The target is uroporphyrin-III C-methyltransferase from Bacillales, or possibly one domain of it. The site is made of loops and neighbouring helices that present arginines and lysines among tryptophans and aliphatic side chains.

Target sequence: MAVEREIPHFQIKRIYEPYAASDGTRILVDRLWPRGVLKAEARIDRWMKDIAPSPELRKWFGHQPERFAEFARMYEQELTTDATKQALVTELLSLSGTVTLLYAAKDERHNHAVVLLELLRKTAKEGFG

Starting binder, a 63-residue helical minibinder: SLSPEERQEAREAIEYMIEYLKDFGKSRADAFAAGMIVGEALGMEREEALALVQYYVDKIYNQ

Backbone model:
Amino acid sequence: MAVEREIPHFQIKRIYEPYAASDGTRILVDRLWPRGVLKAEARIDRWMKDIAPSPELRKWFGHQPERFAEFARMYEQELTTDATKQALVTELLSLSGTVTLLYAAKDERHNHAVVLLELLRKTAKEGFG
Amino acid sequence: SLSPEERQEAREAIEYMIEYLKDFGKSRADAFAAGMIVGEALGMEREEALALVQYYVDKIYNQ
């Protein structure tokens, strides 16, 4: 008998988009608290600020899109080598159903949540492989 | 009121916001206002947030 493991369905969403029940577990992955958001109203199940890029990496990146490729590589390295971030990745992979990673950045293509999403999807596929 | 863990989380968020704004060249007044907004968003009492924000603005901008 094969044992099937259900892996989470990961997605990303700007925190400023309306809440939807289909979001499932809602996890904020920014270190900065998002501007204009009240915690009591945000419907955030978990604020995972420590999974966000290190302050040093964020400062180096400096909102410069031309640095995004190197930023992504360095952030992936943090996610795979930093013990706190590794534990948080493991926690995310242990969840069930839909997991929505929330972020505030305006650039929907060049932000850390995109990098985190790709790593989680890749890791989940390898666990099923 | 905030638990000890929630209070520590709010302190760190305020400090980080103020550092962030200084790093990007924002004024002391802008950093103060943003810090107060973060404190309120995280449920801190106004007087507590005011003292904490003042402390971090002074610490960070007087370096």

The binder's helix 1 runs past target R31, L32, W47, K49 and the stretch from P55 to H63, while helix 2 meets target W33, L38 and K39. Nothing here is measured: the structures are predictions, and each effect is judged by how the model scores the interface. Every design is built on the best so far, the working design, and compared with it.

Design 1, E6Q+E9P+E12K+Y20R, is predicted to impair binding. In the starting complex, binder E9 and E12 form salt bridges with target K39 and K49, and binder Y20 lies against target L32 and R58 while hydrogen-bonding to H63. The variant cannot be placed reliably. A proline within a helix and new positive charges facing basic residues are all plausible causes.

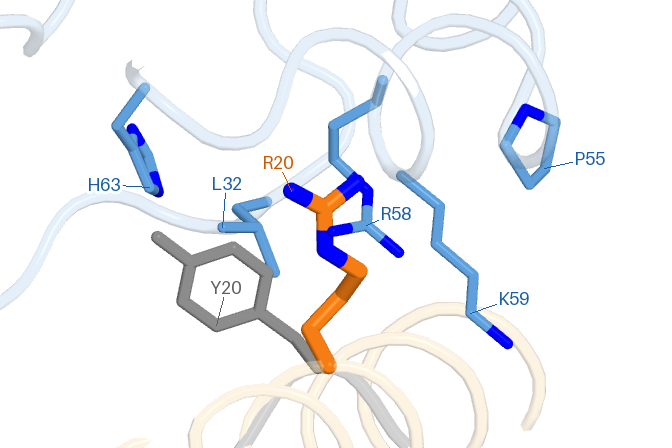
Y20R overlaid on the earlier pose near target L32, R58 and H63, with the old side chain gray, the new one orange and target residues blue. The close-ups each come from a single predicted structure, whose polar contacts are dashed; only those that persist from model to model count as bonds in the text.

Design 2, Y16D+E40R, is far superior by the score and becomes the working design. Binder Y16 rests against target R31, L32 and P55, whereas D16 forms salt bridges with R31 and K49. Binder M17 loses its packing against target L32, and position 40 has no lasting contact either way. The new charge pairing probably explains the gain, though neither mutation is tested alone.

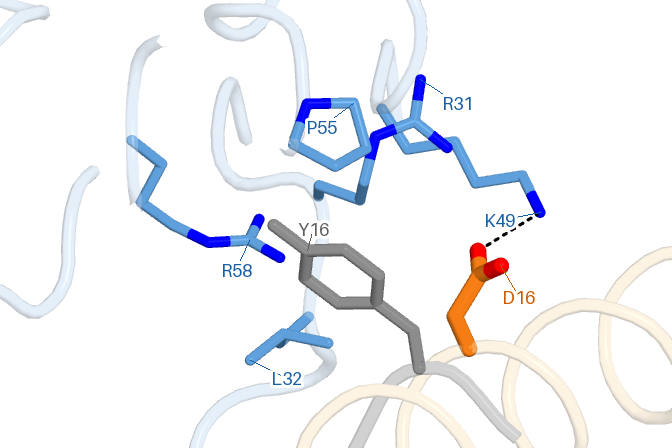
Y16D among target R31, L32, K49, P55 and R58.

Design 3 tries M36K+I37E, which is predicted to impair binding severely. Neither helix 2 position holds a contact with the target beforehand, and the variant has no dependable placement, so contacts do not explain the loss. Replacing two hydrophobic residues with charged ones might disturb the binder's own fold.

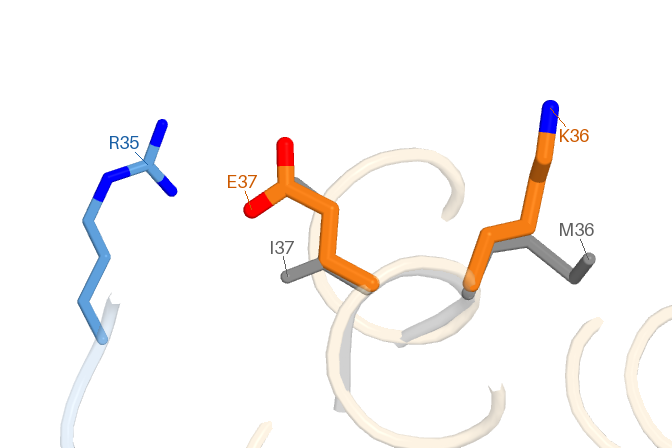
M36K+I37E overlaid on the earlier pose beside target R35.

With E6H+E12N+V38F+L42H, design 4 is far inferior by the score. It gives up binder E12's salt bridge to target K49 and replaces binder L42, which nestles among target W33, K39 and W47. The new complex is too uncertain to read. A polar histidine may suit that aromatic patch poorly, and phenylalanine at binder position 38 may crowd it.

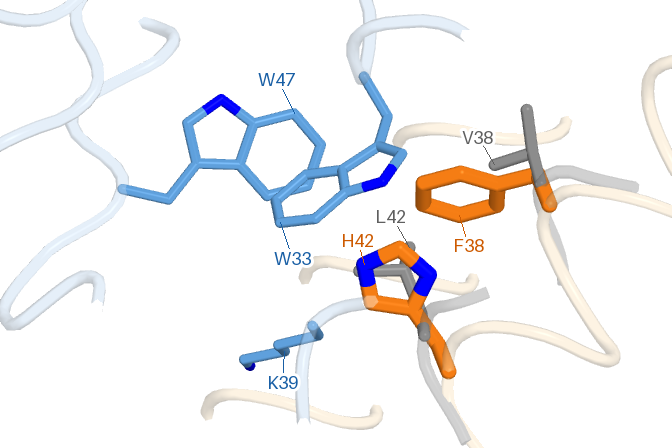
V38F+L42H overlaid on the earlier pose with target W33, K39 and W47.

Design 5, Y20S+A41W, is also predicted to impair binding greatly. Before the change, binder Y20 contacts target L32, and binder A41 sits against target L38 with a backbone hydrogen bond to K39. Afterwards the binder docks differently, with S20 hydrogen-bonded to target R46 and E91, and W41 against Q86 and T123. Tryptophan may be too bulky where the two backbones approach so closely.

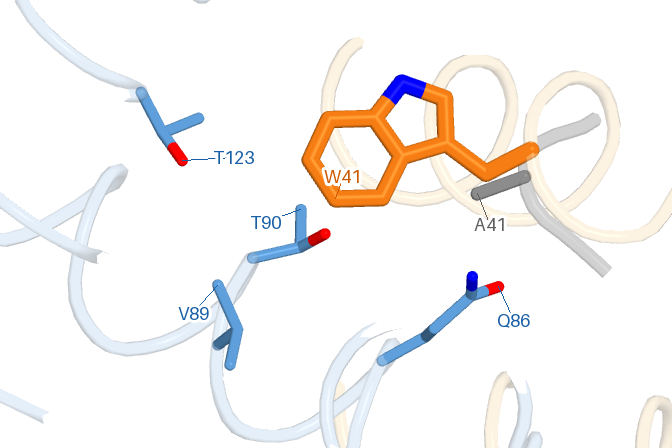
A41W near target Q86, V89, T90 and T123, with the old binder overlaid on the new pose.

The single mutation E9Y makes design 6 far inferior by the score. Binder E9 both pairs with target K39 and leans on W47. Tyrosine keeps the W47 contact and reaches K49, but loses the salt bridge. Binder E6 pairs with K39 instead without rescuing the result, suggesting that position 9 itself needs to offer this lysine a polar partner.

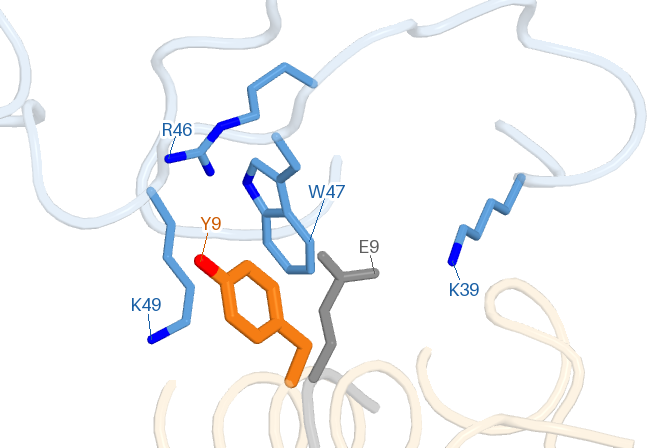
E9Y with target K39, R46, W47 and K49.

Design 7, Y20D, is predicted to improve binding and is carried forward. Aspartate keeps the tyrosine's contact with target L32 and adds a salt bridge to R58. Binder F24 also settles against target K59 and G62, while binder E12 and L42 lose their packing against target K49 and W47, respectively. A short acid seems to suit this basic stretch better than an aromatic ring does.

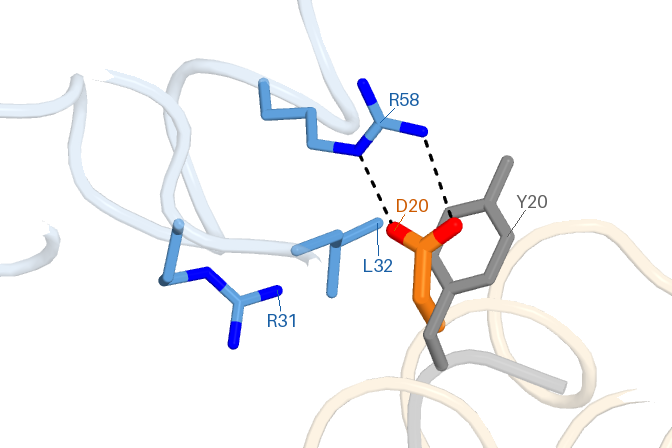
Y20D with target R31, L32 and R58.

Y56L, in design 8, leaves predicted binding essentially unchanged and is not kept. The position lies on binder helix 3, and neither tyrosine nor leucine engages the target there, which fits the neutral result.

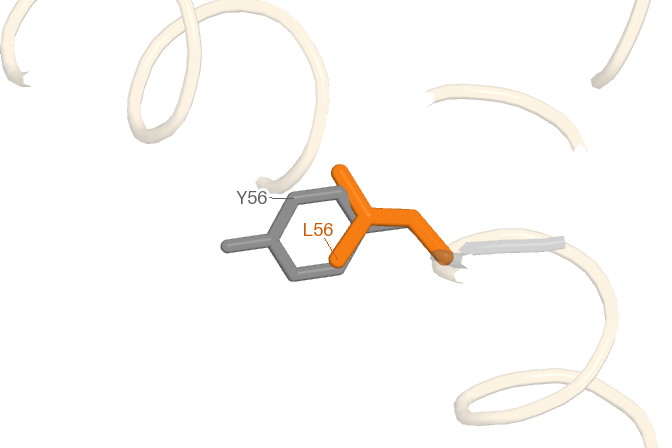
Y56L, with no target residue near enough to be drawn.

Design 9 combines M17S+L42I and is far inferior by the score. Binder M17 only grazes target L32, W33 and R35, and serine grazes L32 alone. At binder position 42, isoleucine keeps target W33 but trades K39 for W47. These are modest shifts for so large a loss. The beta-branched side chain may fit poorly, or methionine may support the binder's own packing.

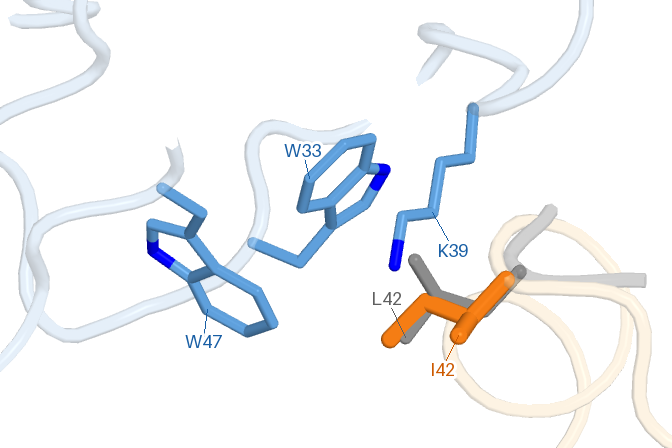
L42I with target W33, K39 and W47.

Design 10, L21H+D30E+I37E+A41T, is superior by the score, and all four mutations enter the working design. Binder T41 retains alanine's contact with target L38 and its backbone bond to K39, adding a hydrogen bond to W33 and contact with V37. Binder E37 hydrogen-bonds to the backbone of target G36, where isoleucine offers no contact. Binder position 21 still only brushes target R35 and position 30 stays unengaged, so T41 and E37 are the likelier contributors. Since I37E is tolerated here, suspicion in design 3 shifts toward M36K, although the backgrounds differ.

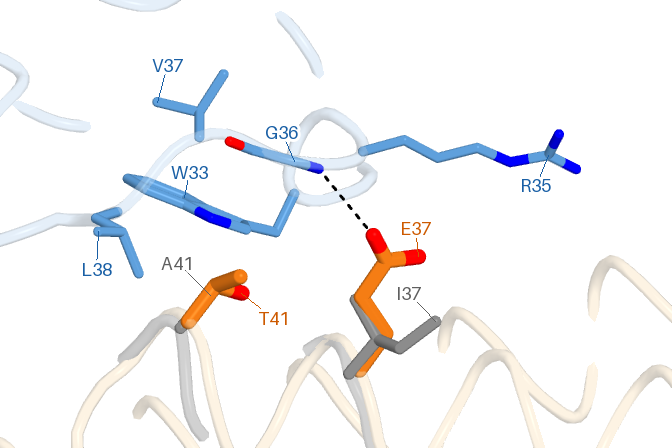
I37E+A41T along target W33, R35, G36, V37 and L38.

For design 11, E9T+E12L+M17I+V38L is predicted to impair binding sharply. Binder positions 9 and 12 lose their salt bridges to target K39 and K49. Binder L38 now presses on target W33, and binder T41's hydrogen bond to that tryptophan disappears. Binder E6 and D16 pick up the two lysines and L42 regains target W47, but these contacts apparently cannot replace the original polar ones.

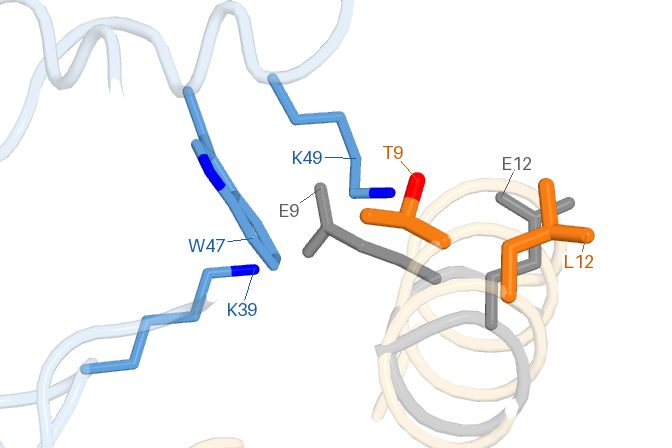
E9T+E12L with target K39, W47 and K49.

Design 12, E9Q, is about level by the score, so E9 stays. Glutamine preserves the contact with target W47 and replaces the K39 salt bridge with a hydrogen bond, while binder D16 gains a salt bridge to target K49. Set beside E9Y, this suggests that reaching K39 with a polar group matters more than carrying a formal charge.

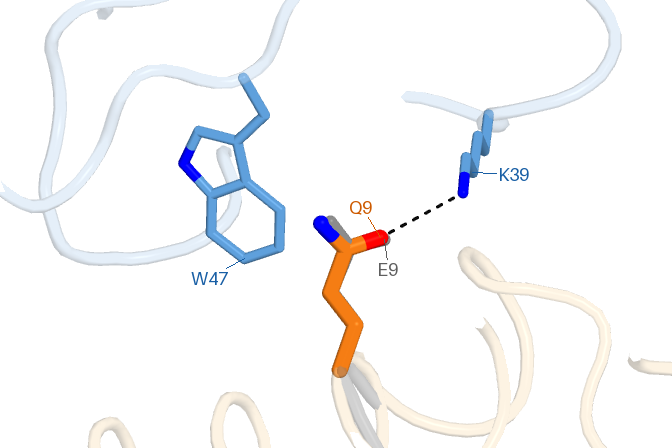
E9Q with target K39 and W47.

Design 13 makes F24H+R28E+T41G+L42F and is predicted to impair binding. Binder F24 spans target R58, K59 and G62, whereas histidine contacts only K59. Glycine at binder position 41 keeps the backbone bond to target K39 but loses threonine's hold on W33, V37 and L38. Binder F42 adds target W47, and position 28 stays out of contact. The thinner contacts at 24 and 41 plausibly outweigh what is added.

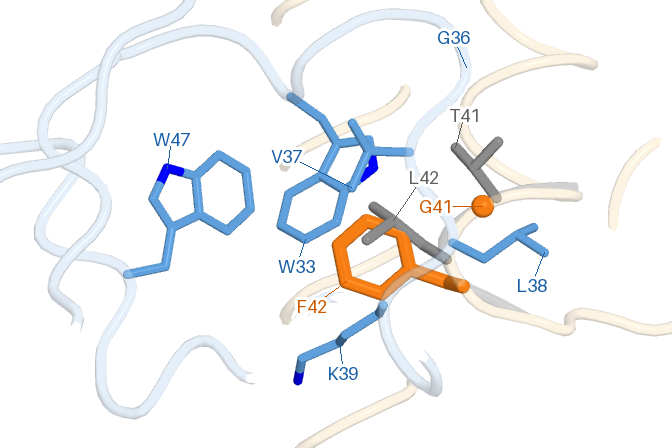
T41G+L42F with target W33, V37, L38, K39 and W47.

H21Q+T41E, design 14, makes no appreciable difference to predicted binding and is not adopted. Binder position 21 remains at the fringe of target R35. Binder E41 loses the hydrogen bond to target W33, but lies along R35 to L38, bonds to the G36 backbone and keeps the backbone link to K39. Binder M17 and V38 also gain packing against target R35 and W33. One way of gripping this loop seems to substitute for another.

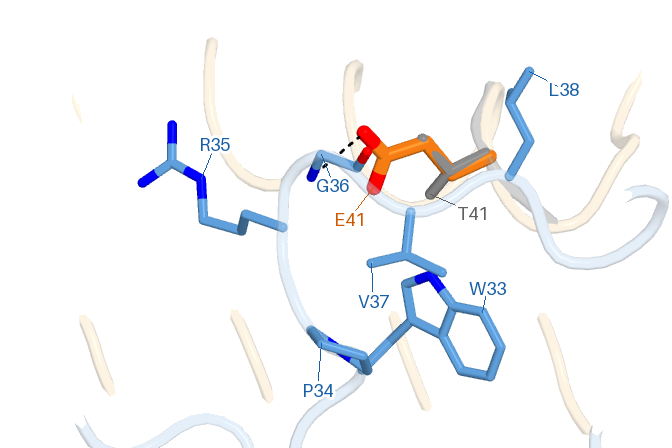
T41E along the target loop from W33 to L38.

Design 15, E9R+D16G+D20P+E37I, is far inferior by the score. It removes the binder acids that pair with target K39, R31 and R58, along with the hydrogen bond to G36, and no trustworthy complex emerges. Lost charge complementarity is a likely cause, but glycine and proline could also destabilize helix 1.

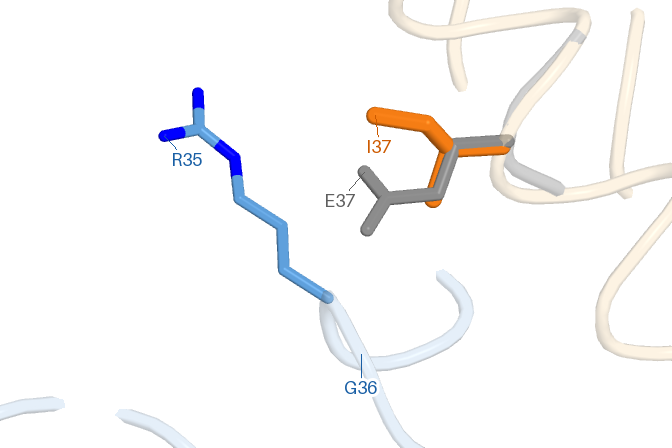
E37I overlaid on the earlier pose beside target R35 and G36.

In design 16, D16E+D23K+E37I+L42F is predicted to impair binding heavily. In the working design, these binder positions contact target R31, K59, G36 and the W33/K39 patch, respectively. The variant's placement is unreliable, so its contacts are unknown. Lysine beside target K59 may be repelled, isoleucine cannot make glutamate's hydrogen bond, and the larger side chains at 16 and 42 may fit less well.

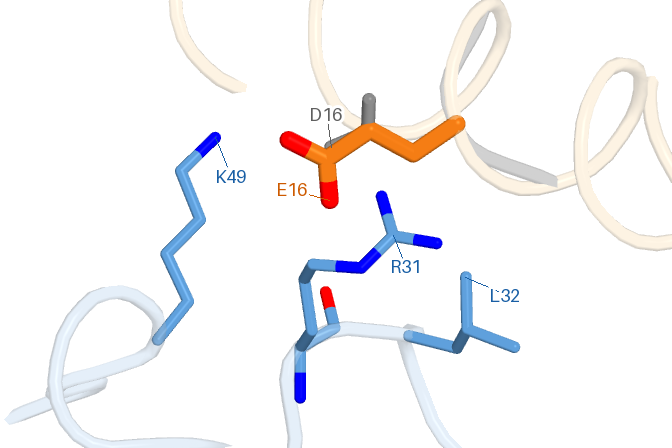
D16E overlaid on the earlier pose with target R31, L32 and K49.

The best overall is design 10, which carries Y16D+Y20D+L21H+D30E+I37E+E40R+A41T. It is far superior to the start by the score, and its interface is predicted with confidence.

Its sequence: SLSPEERQEAREAIEDMIEDHKDFGKSRAEAFAAGMEVGRTLGMEREEALALVQYYVDKIYNQ

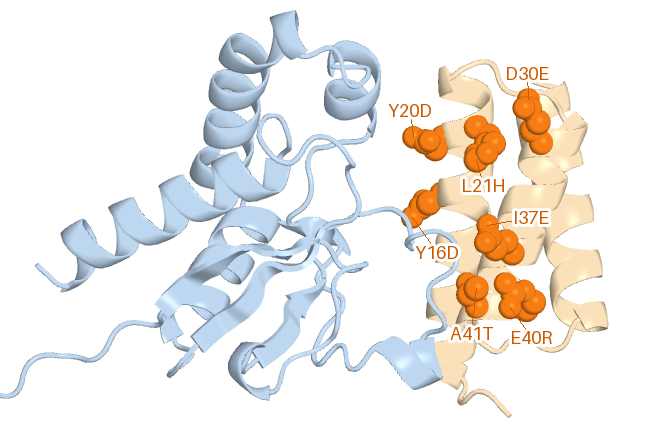
The whole final complex, with the target pale blue, the binder pale orange and side chains that differ from the start as orange spheres.

Against this target, the predictions favor an acidic face on binder helix 1, with E9, E12, D16 and D20 meeting target K39, K49, R31 and R58. Aspartate beats tyrosine at 20, and probably at 16, while glutamine can stand in at 9. Nonpolar contacts accompany these charges: binder A13 against target W47, F24 across R58, K59 and G62, and L42 against W33 and K39. On helix 2, they favor side chains that hydrogen-bond to the target loop, such as glutamate at 37 and threonine or glutamate at 41, with the backbone bond from 41 to target K39 intact.

The clearest thing to avoid is tyrosine at binder position 9. On the weaker evidence of combined mutations, the predictions also disfavor positive charges facing the target's basic residues, proline or glycine within the contacting helices, lysine at 36, tryptophan at 41 and replacement of the leucine at 42.